# Editing a nanobody against TsaE

The starting design is a 116-residue nanobody modelled against the tRNA threonylcarbamoyladenosine biosynthesis protein TsaE from Zetaproteobacteria. All structures and outcomes here come from computation rather than measurement.

Target sequence: MQFLAVNEAATVEVACGLAARLKAGDVVALHGDLGAGKSFFSRAVMRALGVRDQALPSPTFAIIQEYDADGCRVAHMDWYRLDDAEEIEMLGVRDYFQPPWICLIEWPGRAPALLPGSVISVHLQCCDDHADARRIDIDG

Starting binder: EVKLVESGGGLVQPGGSLRLSCAASGSISSFRAIGWYRQTPGKQRDLVADIRRADLLAYGDSVKGRFTISRDNTKNTVYLQMNSLKPEDTAVYYCYGRLTPTLQYWGQGTQVTVSS

Computed backbone of the complex, before any changes:
């Protein structure tokens, strides 16, 4: 499914639609260049899942942040600063690829072999015409 | 009750283009979704494209990059520009509008045939 979101409200609609079909054990891999909106999209998904925390800080330095949600837990990860798949594996990230977790992984290209075969891939791309516009492709 | 009337279907060669129109009898801003499905014989209707809340545009994977959905609110009309048409695009194209999760309206359908 491909989406053209003309503004941030439309991007939130995509995130709400995805959240509505997610189940515990699902893994979402977020692809896109710096500034494509991966963290904005992740926060919109988490809020739609029922995460009530006021601050949803980027997990760039913490690597993994855990949240309680409605009927599940959320693991929000950022693999950008990790050097290789061995480093990511040593963090025990695969322990999150099962219930009660829903995983949101930014920069999954650091260790694509660690992702489960059932991963849902989201690709975010900026549009030339408007700073807030996005092309969003959801596969899986 | 809302009526949806399609036009612009026809026969076209591979690589050609068509533009479908769907005229609504009421305001299209009242729809939660408005757009196009298509059906080949013996198959279920598949989403081609629609316009959702917040002007979100959605496209099926098989039409990615080739089709463009748009609307004219002053005419209560939704358009589907179909480019780079392939034989597998041959189908009946239905306009649809969704007012509630359970209330949808469908047009009569227009035949699109892509053949040499």
């Amino acid at each position: 499914m491909q989406f053209l979101a003309v503004n941030e409200a439309a991007t939130v609609e995509v995130a709400c639609g995805l959240a509505a079909r997610l189940k515990a054990g699902d893994v979402v891999a977020l692809h896109g260049d710096l500034g494509a909106g991966k963290s904005f999209f992740s926060r919109a998904v988490m809020r739609a899942l029922g995460v009530r925390d006021q601050a949803l800080p980027s997990p760039t330095f913490a690597i993994i942040q855990e949240y309680d949600a409605d009927g599940c837990r959320v693991a929000h990860m950022d693999w950008y600063r990790l050097d290789d798949a061995e480093e990511i594996e040593m963090l025990g990230v695969r322990d999150y690829f099962q219930p009660p977790w829903i995983c949101l992984i930014e920069w999954p290209g650091r260790a694509p072999a660690l992702l489960p075969g059932s991963v849902i891939s989201v690709h975010l791309q900026c549009c030339d015409d408007h700073a807030d516009a996005r092309r969003i492709d959801i596969d899986g | 009750e809302v009526k949806l009337v399609e036009s612009g279907g026809g026969l076209v060669q591979p690589g050609g283009s068509l533009r479908l129109s769907c005229a609504a009898s009421g305001s299209i801003s009242s729809f939660r979704a408005i757009g196009w499905y298509r059906q080949t014989p013996g198959k279920q209707r598949d989403l081609v494209a629609d316009i959702r809340r917040a002007d979100l545009l959605a496209y099926g994977d098989s039409v990615k990059g080739r089709f463009t959905i748009s609307r004219d609110n002053t005419k209560n009309t939704v358009y589907l520009q179909m480019n780079s048409l392939k034989p597998e695009d041959t189908a009946v194209y239905y306009c649809y509008g969704r007012l509630t999760p359970t209330l949808q309206y469908w047009g009569q359908g227009t035949q699109v045939t892509v053949s040499s």

Numbering runs sequentially along each chain, not by an antibody scheme. The binder sits against the target's first strand (Met1 to Ala5) and the helix that follows, mostly through CDR2. Binder Leu57 and Tyr59 form backbone hydrogen bonds with target Leu4 and Gln2, as neighbouring strands do in a sheet. Binder Arg53, Ala54 and Leu56 meet the helix, while Leu56 and Ala58 touch the strand. From the framework, Leu47 and Asp61 reach target Met1, and Lys64 touches Gln2.

## Round 1: R53Y

Binder Arg53, in CDR2, lies against target Glu13 and forms a salt bridge with it. Under R53Y, predicted affinity for the target drops steeply.

The variant has no reliable placement on the target. Tyrosine is uncharged, so losing the partner for Glu13's negative charge is a likely cause. The starting design remains the running best.

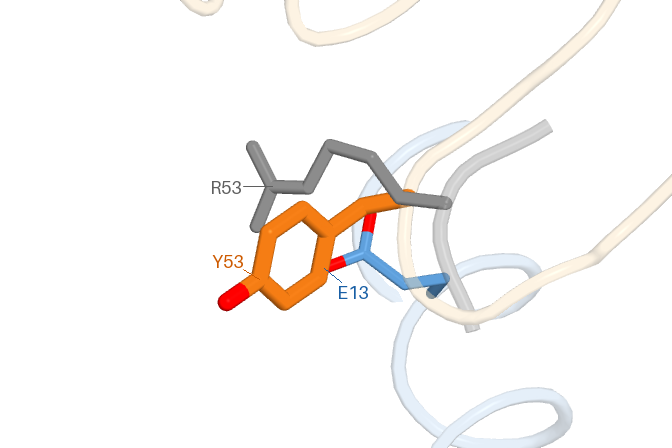
R53Y beside target Glu13, with the old side chain gray, the new one orange and target residues blue. Throughout, dashed lines are the polar contacts of just the one model drawn; a bond that most other predictions lack is treated as absent in the text.

## Round 2: A58T

The methyl group of binder Ala58, also in CDR2, rests on target Phe3. Upon A58T, the complex is predicted to form far less readily.

No dependable pose emerges. Threonine adds a hydroxyl and a branch next to the backbone, and either might disturb this nonpolar contact. Ala58 stays.

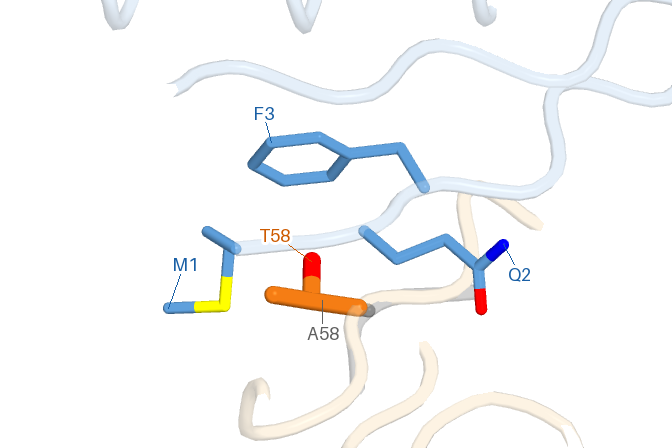
A58T overlaid on the earlier design's pose, with target Met1, Gln2 and Phe3.

## Round 3: A58S

The same alanine against target Phe3 now becomes serine. A58S loosens the binder's modelled grip considerably.

Again the placement is uncertain, and the edit is dropped. Serine is unbranched and only one oxygen larger than alanine, which points to the hydroxyl it shares with threonine. Burying a polar group beside Phe3 may be costly.

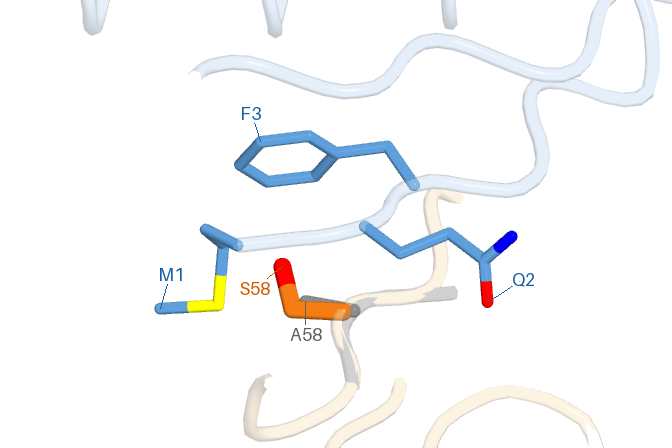
A58S overlaid on the earlier design's pose, near target Met1, Gln2 and Phe3.

## Round 4: A54Y

Binder Ala54, in CDR2, touches Ala9 and Ala10 on the target helix. Predicted binding strength for the A54Y variant is higher than for the running best.

Tyr54 keeps both contacts and also reaches Glu13. The two small target alanines probably leave an open surface that a flat ring covers better than a methyl group. A54Y enters the running best.

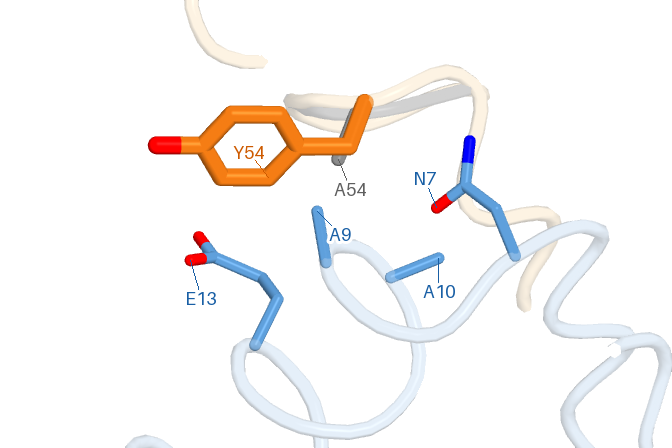
A54Y with target Asn7, Ala9, Ala10 and Glu13.

## Round 5: L56P

Binder Leu56, in CDR2, spans the target's strand and helix, touching Phe3, Ala5, Ala10, Glu13 and Val14. Under L56P, the computed affinity moves sharply downward.

The variant finds no trustworthy position. Proline lacks leucine's reach into this largely hydrophobic hollow, and it may also distort the backbone just before the paired strand. Leu56 stays.

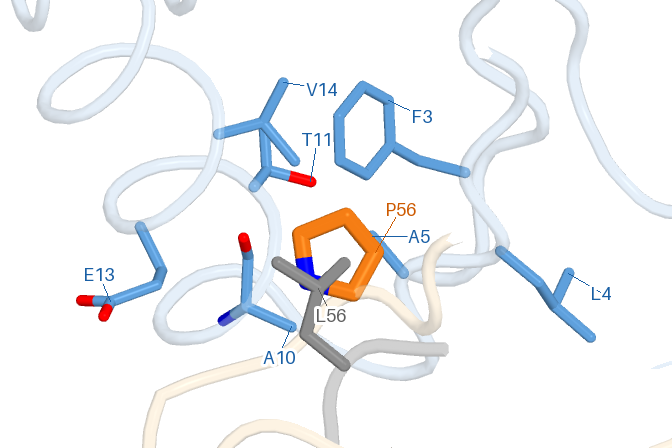
L56P overlaid on the earlier design's pose, among target Phe3, Leu4, Ala5, Ala10, Thr11, Glu13 and Val14.

## Round 6: L57M + Y59W

In CDR2, binder Leu57 touches target Leu4 and pairs with its backbone, while Tyr59 pairs with the backbone of Gln2. L57M + Y59W seems to help predicted binding.

Both backbone bonds survive. Met57 still touches Leu4, and Trp59 adds packing against Gln2 and Leu4. The larger ring plausibly covers more of the strand, though the two edits cannot be credited separately. Both are carried forward.

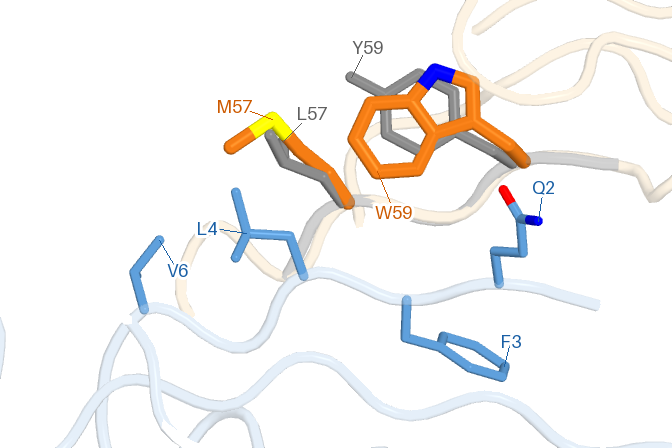
L57M + Y59W along target Gln2, Phe3, Leu4 and Val6.

## Round 7: D55I

Binder Asp55, in CDR2, only grazes target Leu4 and Val6. Under D55I, expected affinity for the target falls a long way.

No convincing pose remains, which such faint contacts do not explain. Aspartate often supports tight turns that branched isoleucine fits poorly, so Asp55 may help shape the loop. The edit is dropped.

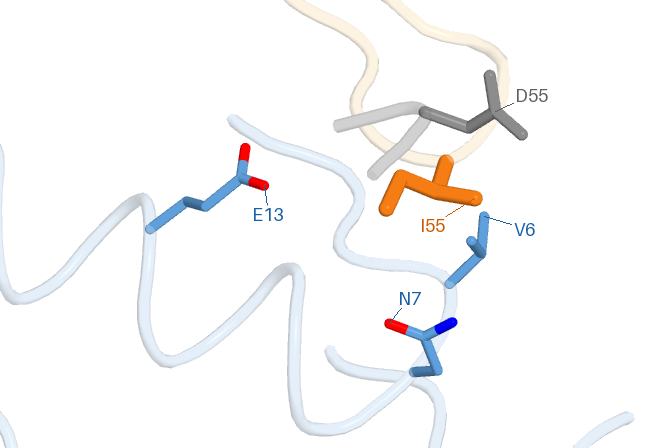
D55I near target Val6, Asn7 and Glu13.

## Round 8: R52F + M57I

Binder Arg52, in CDR2, brushes target Met1 and Phe3, and Met57 holds the side-chain contact and backbone bond to Leu4. Upon R52F + M57I, the modelled complex forms much less readily.

The binder cannot be placed with confidence. Phenylalanine removes a charge at the edge of the interface, and isoleucine puts a branch beside the paired backbone. Either could be responsible, and neither is kept.

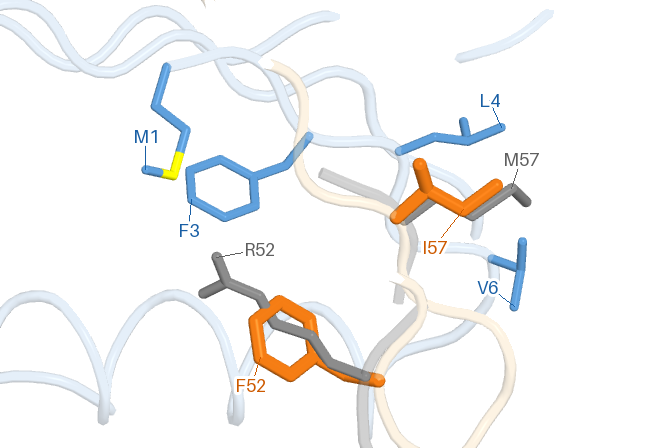
R52F + M57I overlaid on the earlier design's pose, with target Met1, Phe3, Leu4 and Val6.

## Round 9: R98E + T102D

Binder Arg98 and Thr102 lie in CDR3, and neither touches the target consistently. R98E + T102D tightens the binder's predicted grip.

Glu98 and Asp102 make no lasting contact either, so the interface does not explain the gain. The added negative charge might alter how CDR3 settles, but that is conjecture. Both edits join the running best.

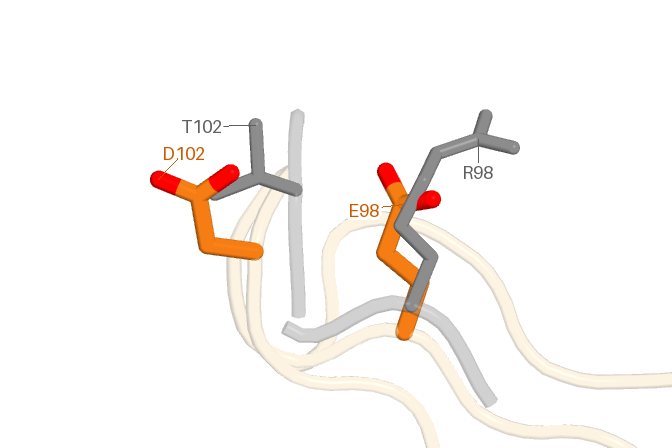
R98E + T102D, with no target residue close enough to draw.

## Round 10: D55Y + L56H

Binder Asp55 lightly touches target Leu4 and Val6, while Leu56 occupies the hollow between strand and helix. Computed binding strength for the D55Y + L56H variant is far lower than for the running best.

The pose becomes unreliable. A polar histidine ring probably suits the hollow poorly, but replacing Asp55 was also costly in round 7, so the blame cannot be divided. Both edits are dropped.

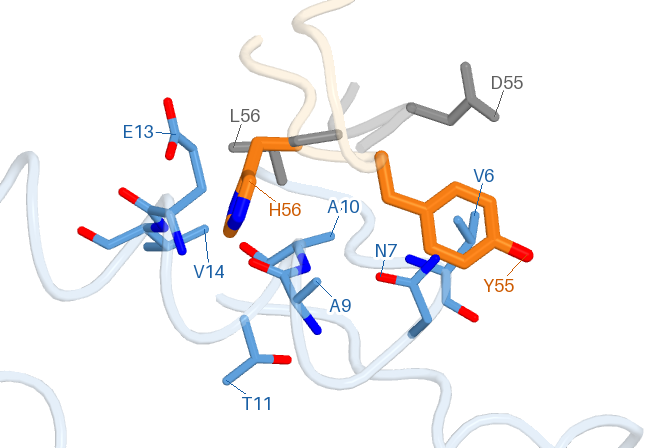
D55Y + L56H overlaid on the earlier design's pose, with target Val6, Asn7, Ala9, Ala10, Thr11, Glu13 and Val14.

## Round 11: R53K + Y54I

Binder Arg53 forms the salt bridge to target Glu13, and Tyr54 covers Ala9, Ala10 and Glu13. Under R53K + Y54I, predicted affinity moves strongly downward.

Lys53 makes no persistent target contact, and Ile54 keeps Ala10 and Glu13 but loses Ala9. Binder Asp61 also comes near target Asp137, a like charge. Positive charge alone seems not to secure the salt bridge, perhaps because lysine lacks arginine's broad hydrogen-bonding tip, although the change at 54 clouds this reading. Neither edit is kept.

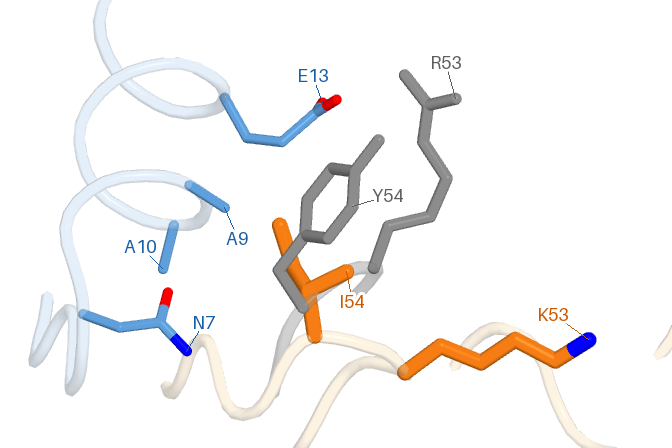
R53K + Y54I with target Asn7, Ala9, Ala10 and Glu13.

## Round 12: R53Y + A58L

Binder Arg53 pairs with target Glu13, and Ala58 rests on Phe3. R53Y + A58L seems to hurt modelled binding severely.

Tyr53 only skims Glu13, with no salt bridge, while Leu58 touches both Met1 and Phe3. A larger nonpolar side chain can apparently be accommodated at 58, but its value is unknown because R53Y was already very costly alone. The running best is unchanged.

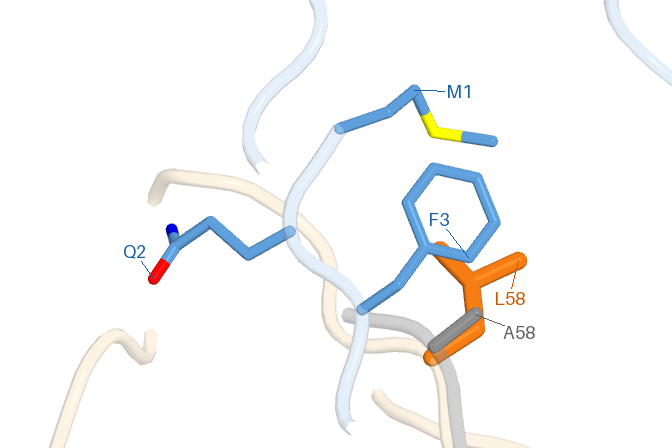
A58L beside target Met1, Gln2 and Phe3.

## Round 13: L56I

Binder Leu56, touching target Phe3, Ala5, Ala10, Glu13 and Val14, becomes its isomer. Under L56I, computed affinity for the target goes down markedly.

Ile56 loses Ala5 and keeps the other contacts. Elsewhere, binder Arg53 no longer packs against Glu13, nor Trp59 against Gln2. Size and hydrophobicity hardly change, so shape is the likely issue: moving the branch may unseat the neighbouring residues. Leu56 stays.

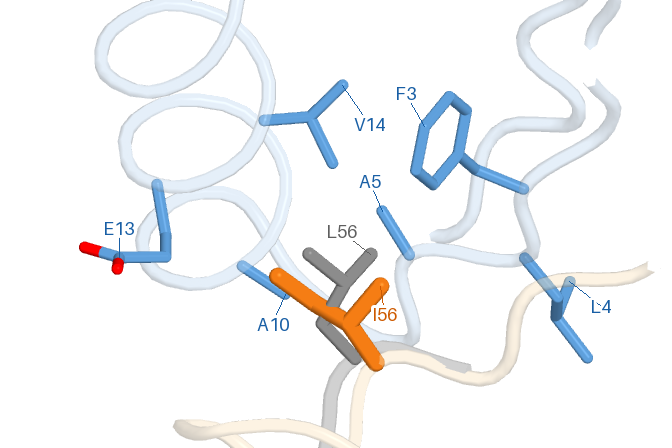
L56I among target Phe3, Leu4, Ala5, Ala10, Glu13 and Val14.

## Round 14: R52G + Y54F

Binder Arg52 has faint contact with target Met1 and Phe3, and Tyr54 lies over Ala9, Ala10 and Glu13. Upon R52G + Y54F, the complex is expected to form less readily.

Phe54 touches the same residues as tyrosine, whereas Gly52 has no stable contact. Glycine may make the loop too flexible, or the lost tyrosine hydroxyl may matter. The pair does not separate these possibilities, and it is dropped.

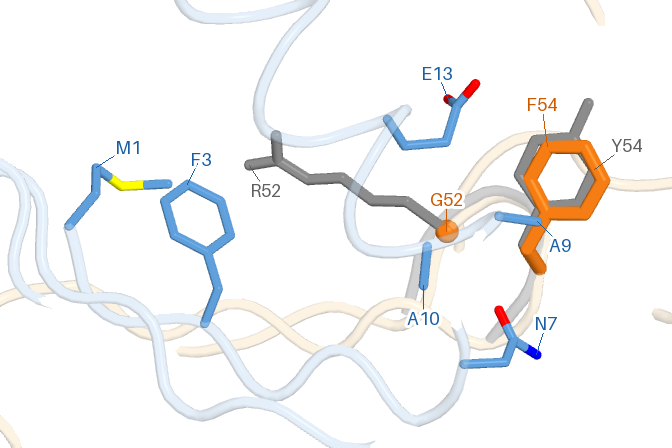
R52G + Y54F with target Met1, Phe3, Asn7, Ala9, Ala10 and Glu13.

## Round 15: L56S

Binder Leu56, lodged between the target's strand and helix, becomes serine. L56S greatly loosens the predicted grip.

No credible pose is found. A small polar side chain would probably leave the hollow beside target Phe3 and Val14 unfilled. The edit is not kept.

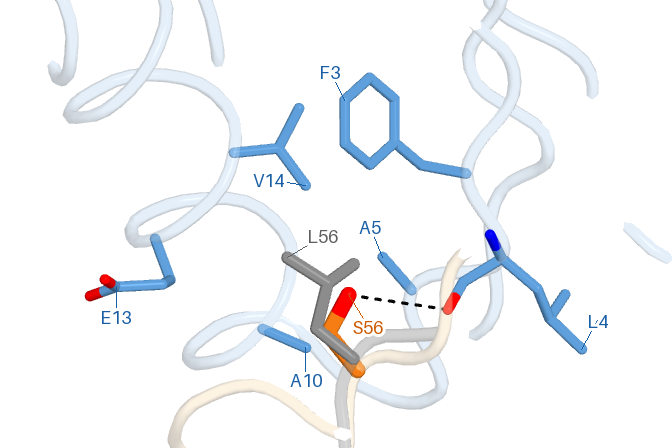
L56S among target Phe3, Leu4, Ala5, Ala10, Glu13 and Val14.

## What this target wants

The best design overall comes from round 9 and carries A54Y + L57M + Y59W + R98E + T102D. It is predicted to bind far better than the starting design, with a confidently modelled interface.

Final binder: EVKLVESGGGLVQPGGSLRLSCAASGSISSFRAIGWYRQTPGKQRDLVADIRRYDLMAWGDSVKGRFTISRDNTKNTVYLQMNSLKPEDTAVYYCYGELTPDLQYWGQGTQVTVSS

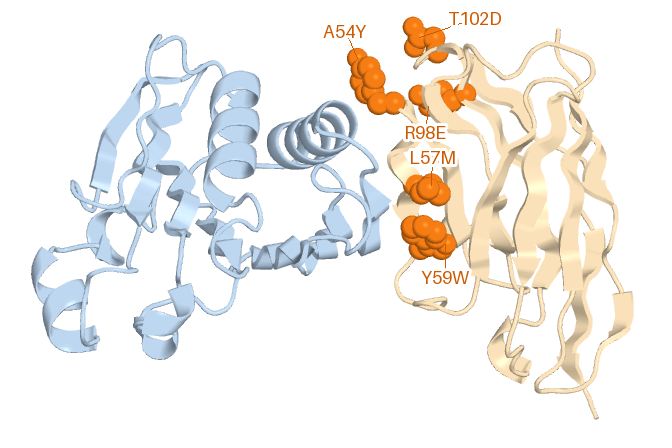
The whole final complex, with the target pale blue, the binder pale orange and the side chains that differ from the start as orange spheres.

The predictions favor a CDR2 that pairs with the target's first strand while covering the adjacent helix. On the helix side, they favor binder Leu56 in the hollow lined by target Phe3, Ala5, Ala10 and Val14, Arg53 for the salt bridge to Glu13, and an aromatic ring at 54, with tyrosine the best supported.

Along the strand, they favor backbone bonds from binder positions 57 and 59 to target Leu4 and Gln2, with methionine and tryptophan as the preferred pair, and nonpolar Ala58 against Phe3. Framework Leu47 and Asp61 hold target Met1, although Asp61 ends up near the like charge of target Asp139. Glu98 and Asp102 are favored together, for reasons the contacts do not reveal.

The predictions argue against a hydroxyl at 58, against losing Arg53 and against replacing Leu56, even with isoleucine. They also suggest leaving Asp55 and, less certainly, Arg52 in place: both make little contact, yet every variant that changes either is predicted to bind more weakly.